# Shaping a nanobody against an acylphosphatase

The target was an acylphosphatase from a Chloroflexota bacterium.

Target sequence: MKIVSILINGKVQGVGFRAFVLGCANSRGLIGWVKNLRDGRVNIVAGGSEHDLDVFLAAVKSGPPGSKVNHIIVDEVQYDERLNNGLQNFVVVGR

Starting nanobody, numbered sequentially rather than by an antibody scheme: EVQLVESGGGVVQPGGSLRLSCVASRITYSILIMAWYRQTPGNQRDWLATIGFLGSTNYADSVKGRFTVSRDNAKNTVYLQMNSLRPEDTALYYCRDIIFEYWGQGTLVTVSS

A model of the two together, with the target as the first chain:
């Protein structure tokens, strides 16, 4: 299992972006979460296969109507407490 | 703005090999999907290969088994290893950031005796 931490900059809060990400993640059977950051960015942590994550990364750029993705920064991470300790789904964090 | 710069083109005999590089500069984000294309005079650009951020790859049937795409994320560089080159591989070769739709300037590969 590969794990990535993703930071998304743009018009990505208040536009249904987290729900869009949830749909993309579920389509590929990914585990992890998506949350809004206080600085206006969106953070995703996702676990899955190399192929499924690459497909997911491409899909997230599109966003829902009314959104605009300006920048995406991806870091591969070796460990995430939730994912390595049995999280089995993808969830939206916070409101 | 991001600049994609291809290099490594040149003249090679049939059966030979070349390794092309595509370096992204002035980048403040991760390149998610990079692809290689080629173009002959009077024709559209043909897709050759694609590589994702984590290294997933796809190839056009015309180059499968002869060409290999790879990447080095630390260097923001994508490579195209071309083996068993044929005169039909003579073209201008481009890299492209598929997600943000940037093109490189191209590097010329000529395969002739």
């Amino acid at each position: 299992m590969k794990i990535v931490s993703i930071l998304i900059n743009g018009k990505v809060q208040g536009v249904g972006f987290r729900a869009f990400v949830l749909g993309c993640a579920n389509s590929r059977g990914l585990i992890g979460w998506v949350k809004n950051l206080r600085d206006g960015r969106v953070n995703i942590v996702a676990g899955g296969s190399e192929h499924d994550l690459d497909v997911f990364l491409a899909a997230v750029k599109s966003g829902p109507p009314g959104s605009k993705v300006n920048h995406i920064i991806v870091d591969e991470v070796q460990y995430d407490e939730r994912l390595n300790n049995g999280l089995q789904n993808f969830v939206v964090v916070g409101r | 703005e991001v600049q994609l710069v291809e290099s490594g083109g040149g003249v090679v005999q049939p059966g030979g090999s070349l390794r092309l590089s595509c370096v992204a500069s002035r980048i403040t984000y991760s390149i998610l999907i990079m692809a290689w294309y080629r173009q002959t005079p009077g024709n559209q650009r043909d897709w050759l290969a694609t590589i994702g951020f984590l290294g997933s790859t796809n190839y056009a049937d015309s180059v499968k088994g002869r060409f290999t795409v790879s990447r080095d994320n630390a260097k923001n560089t994508v490579y195209l290893q071309m083996n068993s080159l044929r005169p039909e591989d003579t073209a201008l070769y481009y890299c492209r950031d598929i997600i943000f739709e940037y093109w490189g300037q191209g590097t010329l590969v000529t395969v002739s005796s």

All structures and binding outcomes described here were predicted by computation, and none was measured in an assay.

## CDR1 along the target strand, and S56 in CDR2

In the first trial, the Y29->S + S30->T substitution greatly enhanced the binder's predicted affinity. Binder Y29 had rested against target H71, whereas the smaller serine hydrogen-bonded to the backbone of target I72. Binder T30 kept serine's hydrogen bonds to the backbones of target I72 and V74, and still lay against V74, though no longer I73. Elsewhere, binder F53, G55 and F100 gained contacts with target L57, D54 and I72, respectively. Small hydroxyl side chains plausibly let CDR1 settle closer to the strand, and both mutations were carried forward.

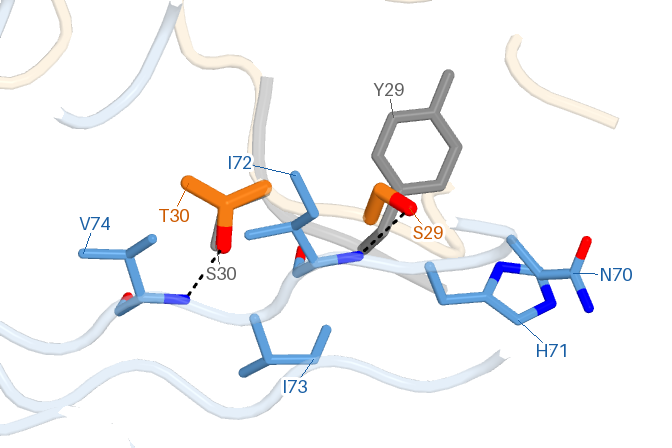
Y29->S + S30->T beside target H71, I72, I73 and V74, with old side chains in gray, new ones in orange and target residues in blue. Each close-up shows one of several predicted models, with close polar atoms joined by dashes; the text counts only contacts that most of the models share.

Next evaluated was T28->D + S29->Y, which gave a far looser predicted binder than the running best. Binder T28 had only grazed target H71 and I73, while S29 had bonded to the target I72 backbone. The variant could not be placed reliably, so its contacts were unknown. Losing the serine's bond may have mattered, but so may the added charge.

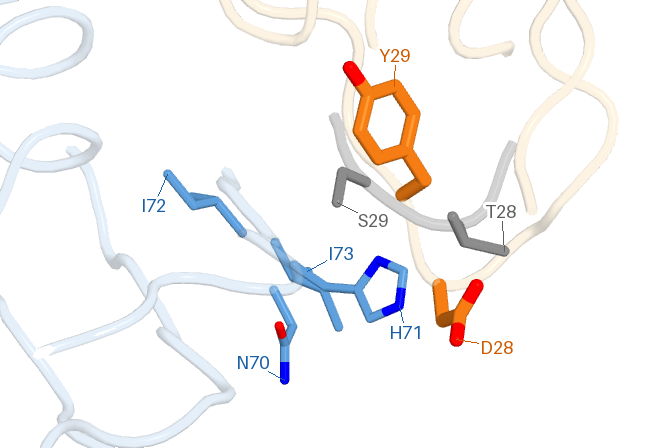
T28->D + S29->Y near target N70, H71, I72 and I73.

The S29->Y + S56->T variant's computed affinity decreased sharply. Binder S56 had hydrogen-bonded to target E50 and D54, a snug setting that threonine's extra methyl group might disturb. Again no dependable binding geometry emerged. Suspicion fell on the tyrosine shared with the previous trial, although neither trial isolated it, and neither pair was kept.

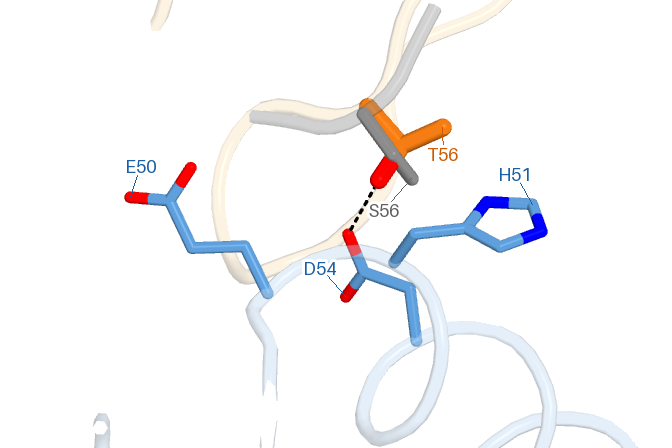
S56->T beside target E50, H51 and D54.

## CDR3 and target K61

Variant I99->L + F100->D, modelled against the target, showed a gain in affinity. Binder L99 lay against target A58 and K61, as isoleucine had. Binder F100 had leaned on target K61 and I72, and D100 instead formed a salt bridge with K61, while binder L32 shifted from target I72 to K61. Lysine offers both a hydrocarbon stem and a charged tip, so leucines beside an aspartate may have suited both parts. The pair entered the running best together.

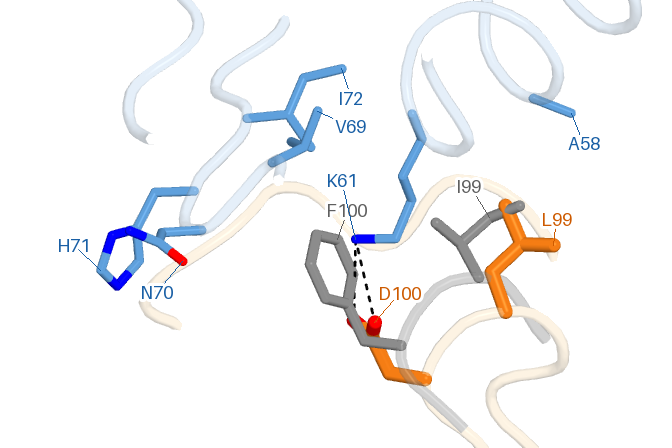
I99->L + F100->D with target A58, K61 and I72.

## The loops around the target helix and neighbouring strands

Once T28->L + F53->V was made, the binder was predicted to grip more loosely than the running best. Binder L28 made fuller contact with target H71 than threonine had, and the backbone of binder L54 gained a hydrogen bond to target K2. Binder V53 kept the backbone bond to target D54 but lost the ring's contacts with target L57 and V74. Valine was probably too short to span that hydrophobic patch, and the pair was dropped.

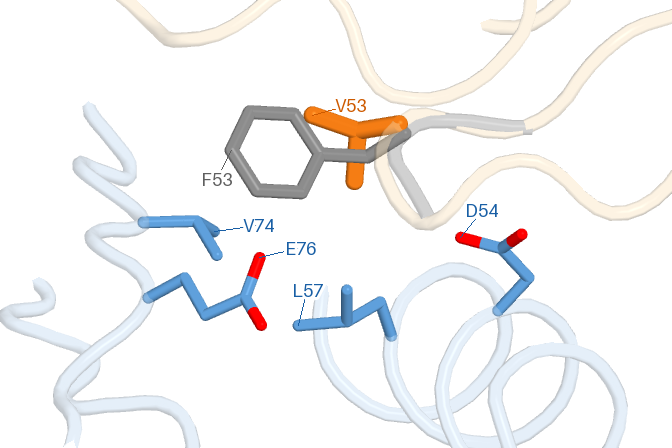
F53->V among target D54, L57, V74 and E76.

Incorporating L54->E greatly reduced predicted affinity. Binder L54 had nestled among target V4, E50, L53, D54 and E76, with a backbone hydrogen bond to D54. The glutamate variant had no trustworthy pose. A likely reason was that it removed a hydrophobic partner for target V4 and L53 while bringing negative charge into an already acidic neighbourhood. Leucine stayed.

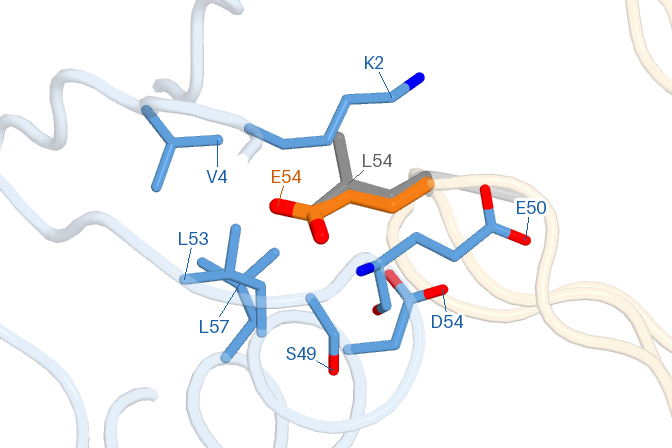
L54->E laid onto the earlier design's pose, near target V4, E50, L53 and D54.

The S29->R + G55->A substitution cut modelled affinity steeply. Binder R29 lay against target H71 and gave up serine's hydrogen bond to the target I72 backbone. Binder A55 only brushed target D54, to which the glycine backbone had bonded. Binder L32 regained contact with target I72, but each enlarged residue had lost a hydrogen bond, perhaps for lack of room. Either could have been responsible, and both were discarded.

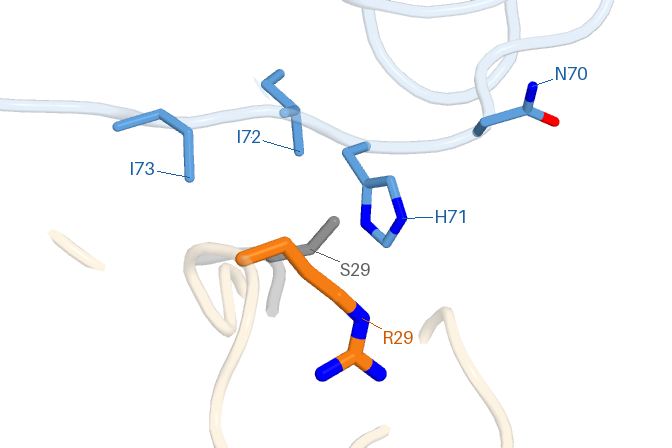
S29->R beside target N70, H71, I72 and I73.

The next trial evaluated T28->N + L99->E, and the result was a looser predicted binder than the running best. Binder N28 pressed against target H71 more than threonine had, and binder L54 reached target K2. Binder E99 lost leucine's contact with target A58 and formed a salt bridge with target K61, while binder D100 lost its own. The two acids seemed to compete for one lysine, so hydrophobic contact was surrendered for no extra charge pairing. The running best stood.

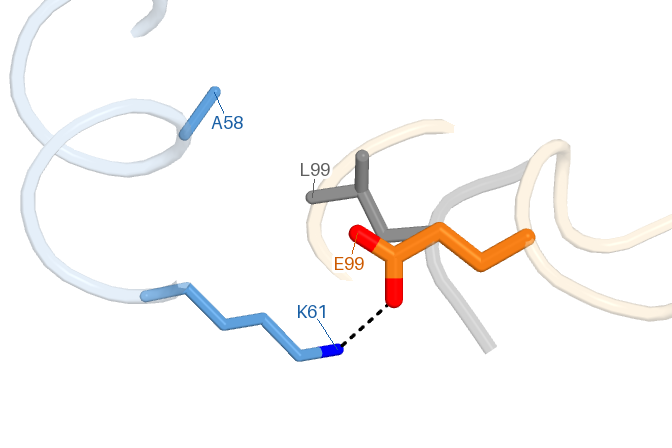
L99->E with target A58 and K61.

The L32->M + G52->S variant's predicted affinity fell a long way. Binder L32 had sat against target L57 and K61, and binder G52 had skimmed target D54. With no reliable placement of the variant, contacts could not explain the loss. A longer, more flexible methionine might have fitted the helix poorly, or serine might have crowded a spot where glycine left space. Neither was retained.

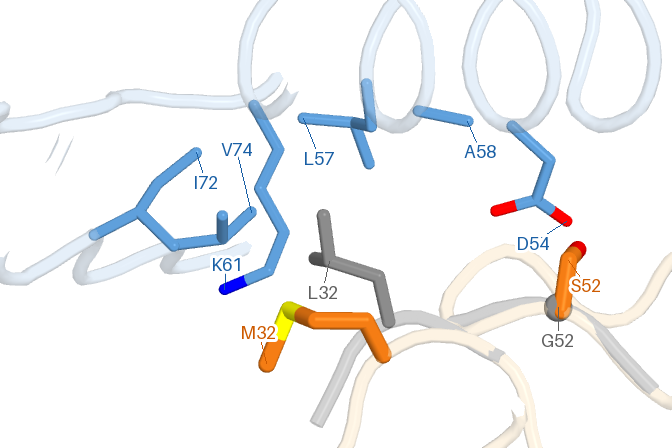
L32->M + G52->S laid onto the earlier design's pose, near target D54, L57 and K61.

## The flank of CDR2

Variant N58->K, assessed against the target, brought a predicted gain in affinity. Neither asparagine nor lysine at binder position 58 touched the target consistently, so direct contacts did not account for it. Long-range attraction to the acidic target surface facing CDR2 was one possibility, and an effect on loop shape was another. K58 was carried forward.

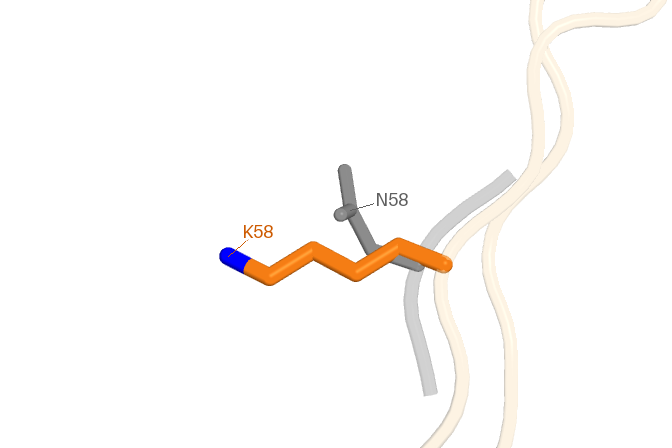
N58->K on the binder, with no target residue close enough to be drawn.

## Binder positions facing target V74, D54 and K61

With T30->M in place, the binder was expected to hold the target far more loosely than the running best. Binder T30 had paired its backbone with that of target I72 and hydrogen-bonded to the backbone of target V74. Methionine lay against target I73 and V74 but made neither bond. Exposed backbone along a strand needs polar partners at the right distance, and hydrophobic contact apparently could not replace them. Threonine stayed.

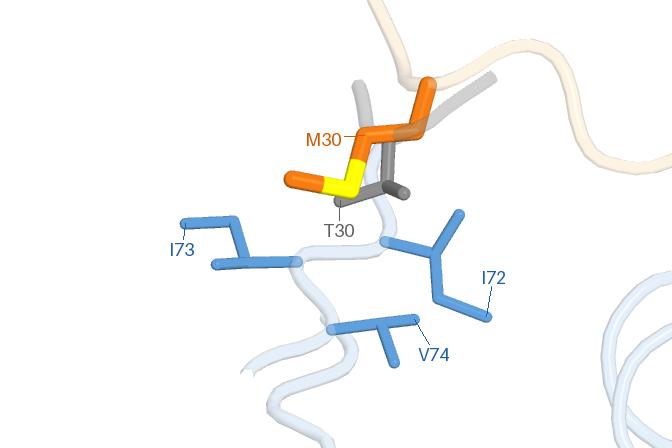
T30->M against target I72, I73 and V74.

Incorporating T30->S + L99->I, which restored two starting residues, reduced computed affinity. Binder S30 kept the same interactions with target I72 and V74, and binder I99 still met target A58 and K61, so the contacts left the result unexplained. Threonine's methyl group or leucine's branching may have given a better fit, but the trial could not separate them. Both reversions were set aside.

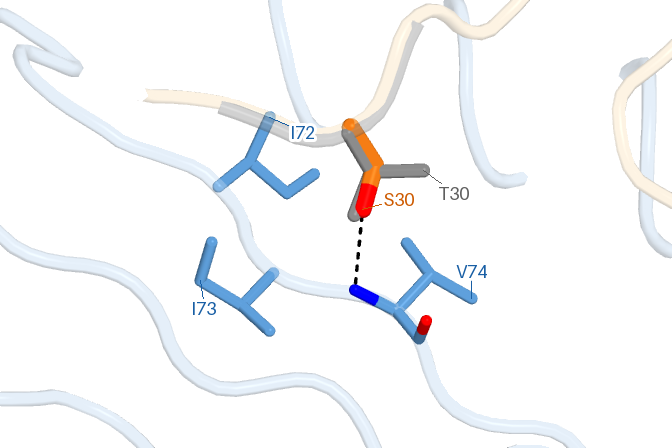
T30->S against target I72, I73 and V74.

The L54->Y + L99->K substitution strongly reduced predicted affinity. Binder Y54 kept leucine's contacts, reached target K2 and hydrogen-bonded to target E76. Binder K99 stayed against target A58 and K61 and added a hydrogen bond to target S62. Elsewhere, binder L32 gained contact with target I72, and binder S56 lost touch with target H51. The cost of fitting a bulky polar ring, or of putting positive charge beside target K61, may have outweighed the new bonds. The pair was dropped.

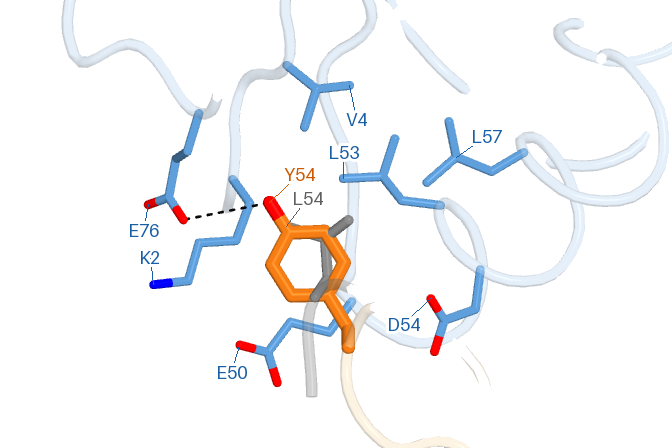
L54->Y among target K2, V4, E50, L53, D54 and E76.

Variant G52->R + L99->W showed a large loss in modelled affinity. Binder R52 pressed against target D54, which glycine had scarcely reached. Binder W99 touched target K61 and S62 but gave up leucine's contact with A58. Binder S29 also came to rest against target H71, while binder S56 left target H51, suggesting that the added bulk had shifted the binder's seating. Neither mutation was kept.

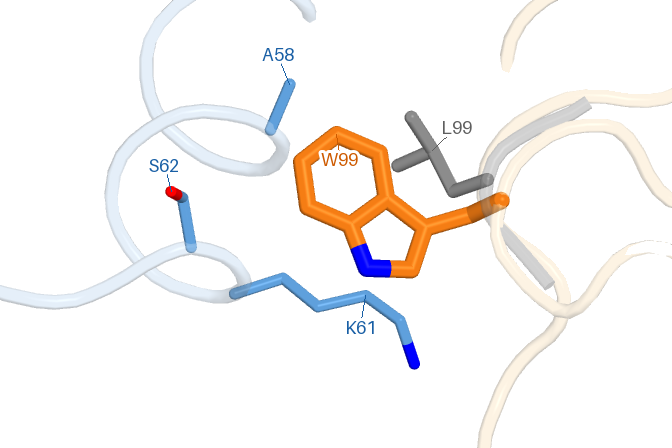
L99->W beside target A58, K61 and S62.

Once T30->Y + L54->F was made, the predicted grip was much weaker than that of the running best. Binder Y30 lost threonine's hydrogen bonds to the strand and only grazed target K61 and I72, while binder L99 lost contact with target K61. Binder F54 kept leucine's contacts and added target L57 and V74. The broken strand pairing was the likelier cause, given T30->M, although phenylalanine was not tested alone. Both were discarded.

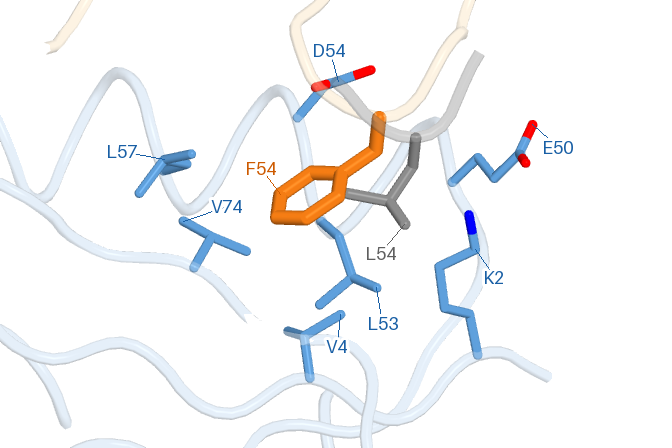
L54->F among target V4, E50, L53, D54, L57 and V74.

## The serines of CDR2 and CDR1

Incorporating S56->D lowered predicted affinity substantially. Binder S56 had touched target H51 and D54, bonding to D54 through both backbone and side chain. Aspartate kept the backbone bond and gained a hydrogen bond to target H51, but set its carboxylate close to that of target D54. Trading a hydrogen-bond donor for a repelling charge probably explained the loss, and serine stayed.

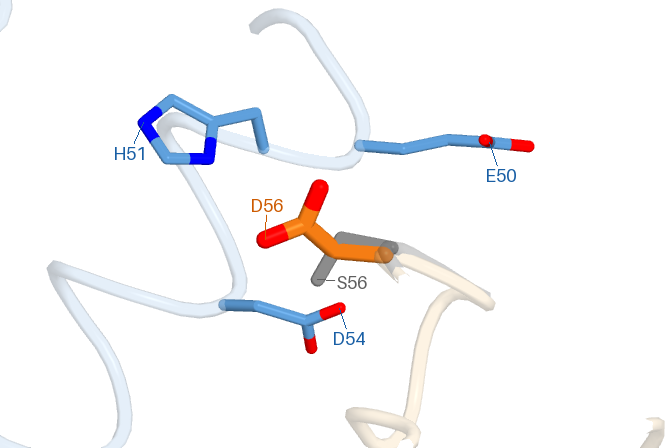
S56->D beside target E50, H51 and D54.

The S29->Y substitution, made alone, greatly reduced computed affinity. Binder S29 had hydrogen-bonded to target H71 and the target I72 backbone. Tyrosine merely leaned on H71, although binder L32 regained contact with target I72. Tyrosine also carries a hydroxyl, but presumably held it too far out to make serine's bonds. The mutation was not kept, and it supported the inference that position 29 had contributed to the outcomes of the first three trials.

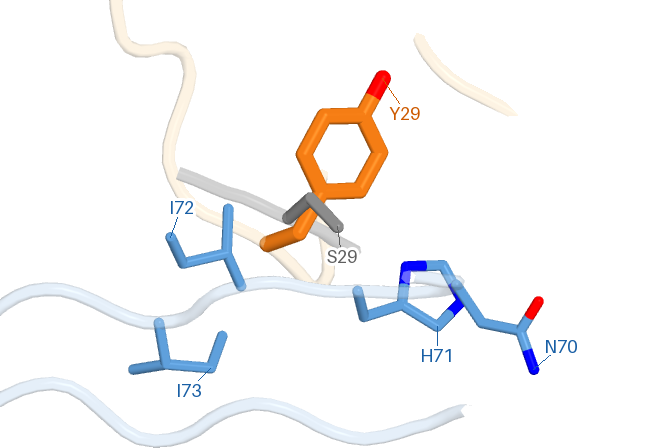
S29->Y beside target N70, H71, I72 and I73.

## The whole interface

The best design overall came from the tenth trial and carried Y29->S + S30->T + N58->K + I99->L + F100->D. It was predicted to bind far better than the starting nanobody, and its interface was modelled with confidence.

Final sequence: EVQLVESGGGVVQPGGSLRLSCVASRITSTILIMAWYRQTPGNQRDWLATIGFLGSTKYADSVKGRFTVSRDNAKNTVYLQMNSLRPEDTALYYCRDILDEYWGQGTLVTVSS

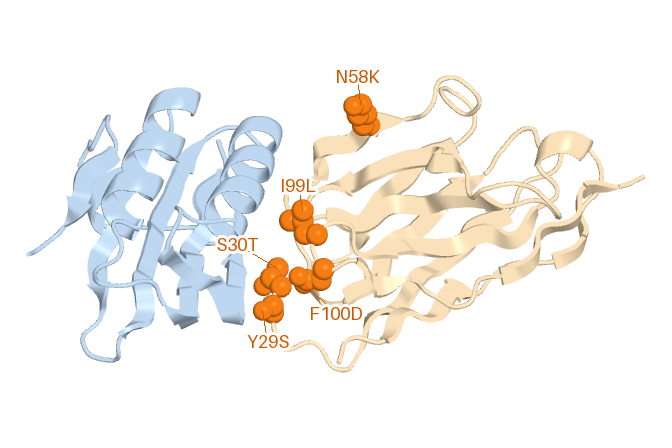
The whole final complex, with the target in pale blue, the binder in pale orange and side chains that differ from the start as orange spheres.

Along the target strand from H71 to V74, the predictions favored small hydroxyl side chains in CDR1, namely serine at binder position 29 and threonine at 30. Larger replacements lost the hydrogen bonds to the target backbone, and single mutations showed that both positions mattered.

Around target D54, they favored a CDR2 that offered backbone hydrogen bonds and the hydroxyl of S56, with binder L54 covering target V4 and L53. Binder F53, spanning target L57 and V74, also seemed worth keeping, as did binder L32, G52 and G55, although these were changed only in pairs. Lysine was preferred to asparagine at binder position 58 despite making no lasting contact. At target A58 and K61, the favored combination was leucine at binder position 99 beside aspartate at 100, again on the evidence of paired mutations.

The predictions argued against bulk at binder positions 29 and 30 and against acids at 54 and 56. More tentatively, they disfavored a charged or very large side chain at 99. Negative charge seemed best placed at binder position 100, where it could pair with target K61 well away from target E50 and D54.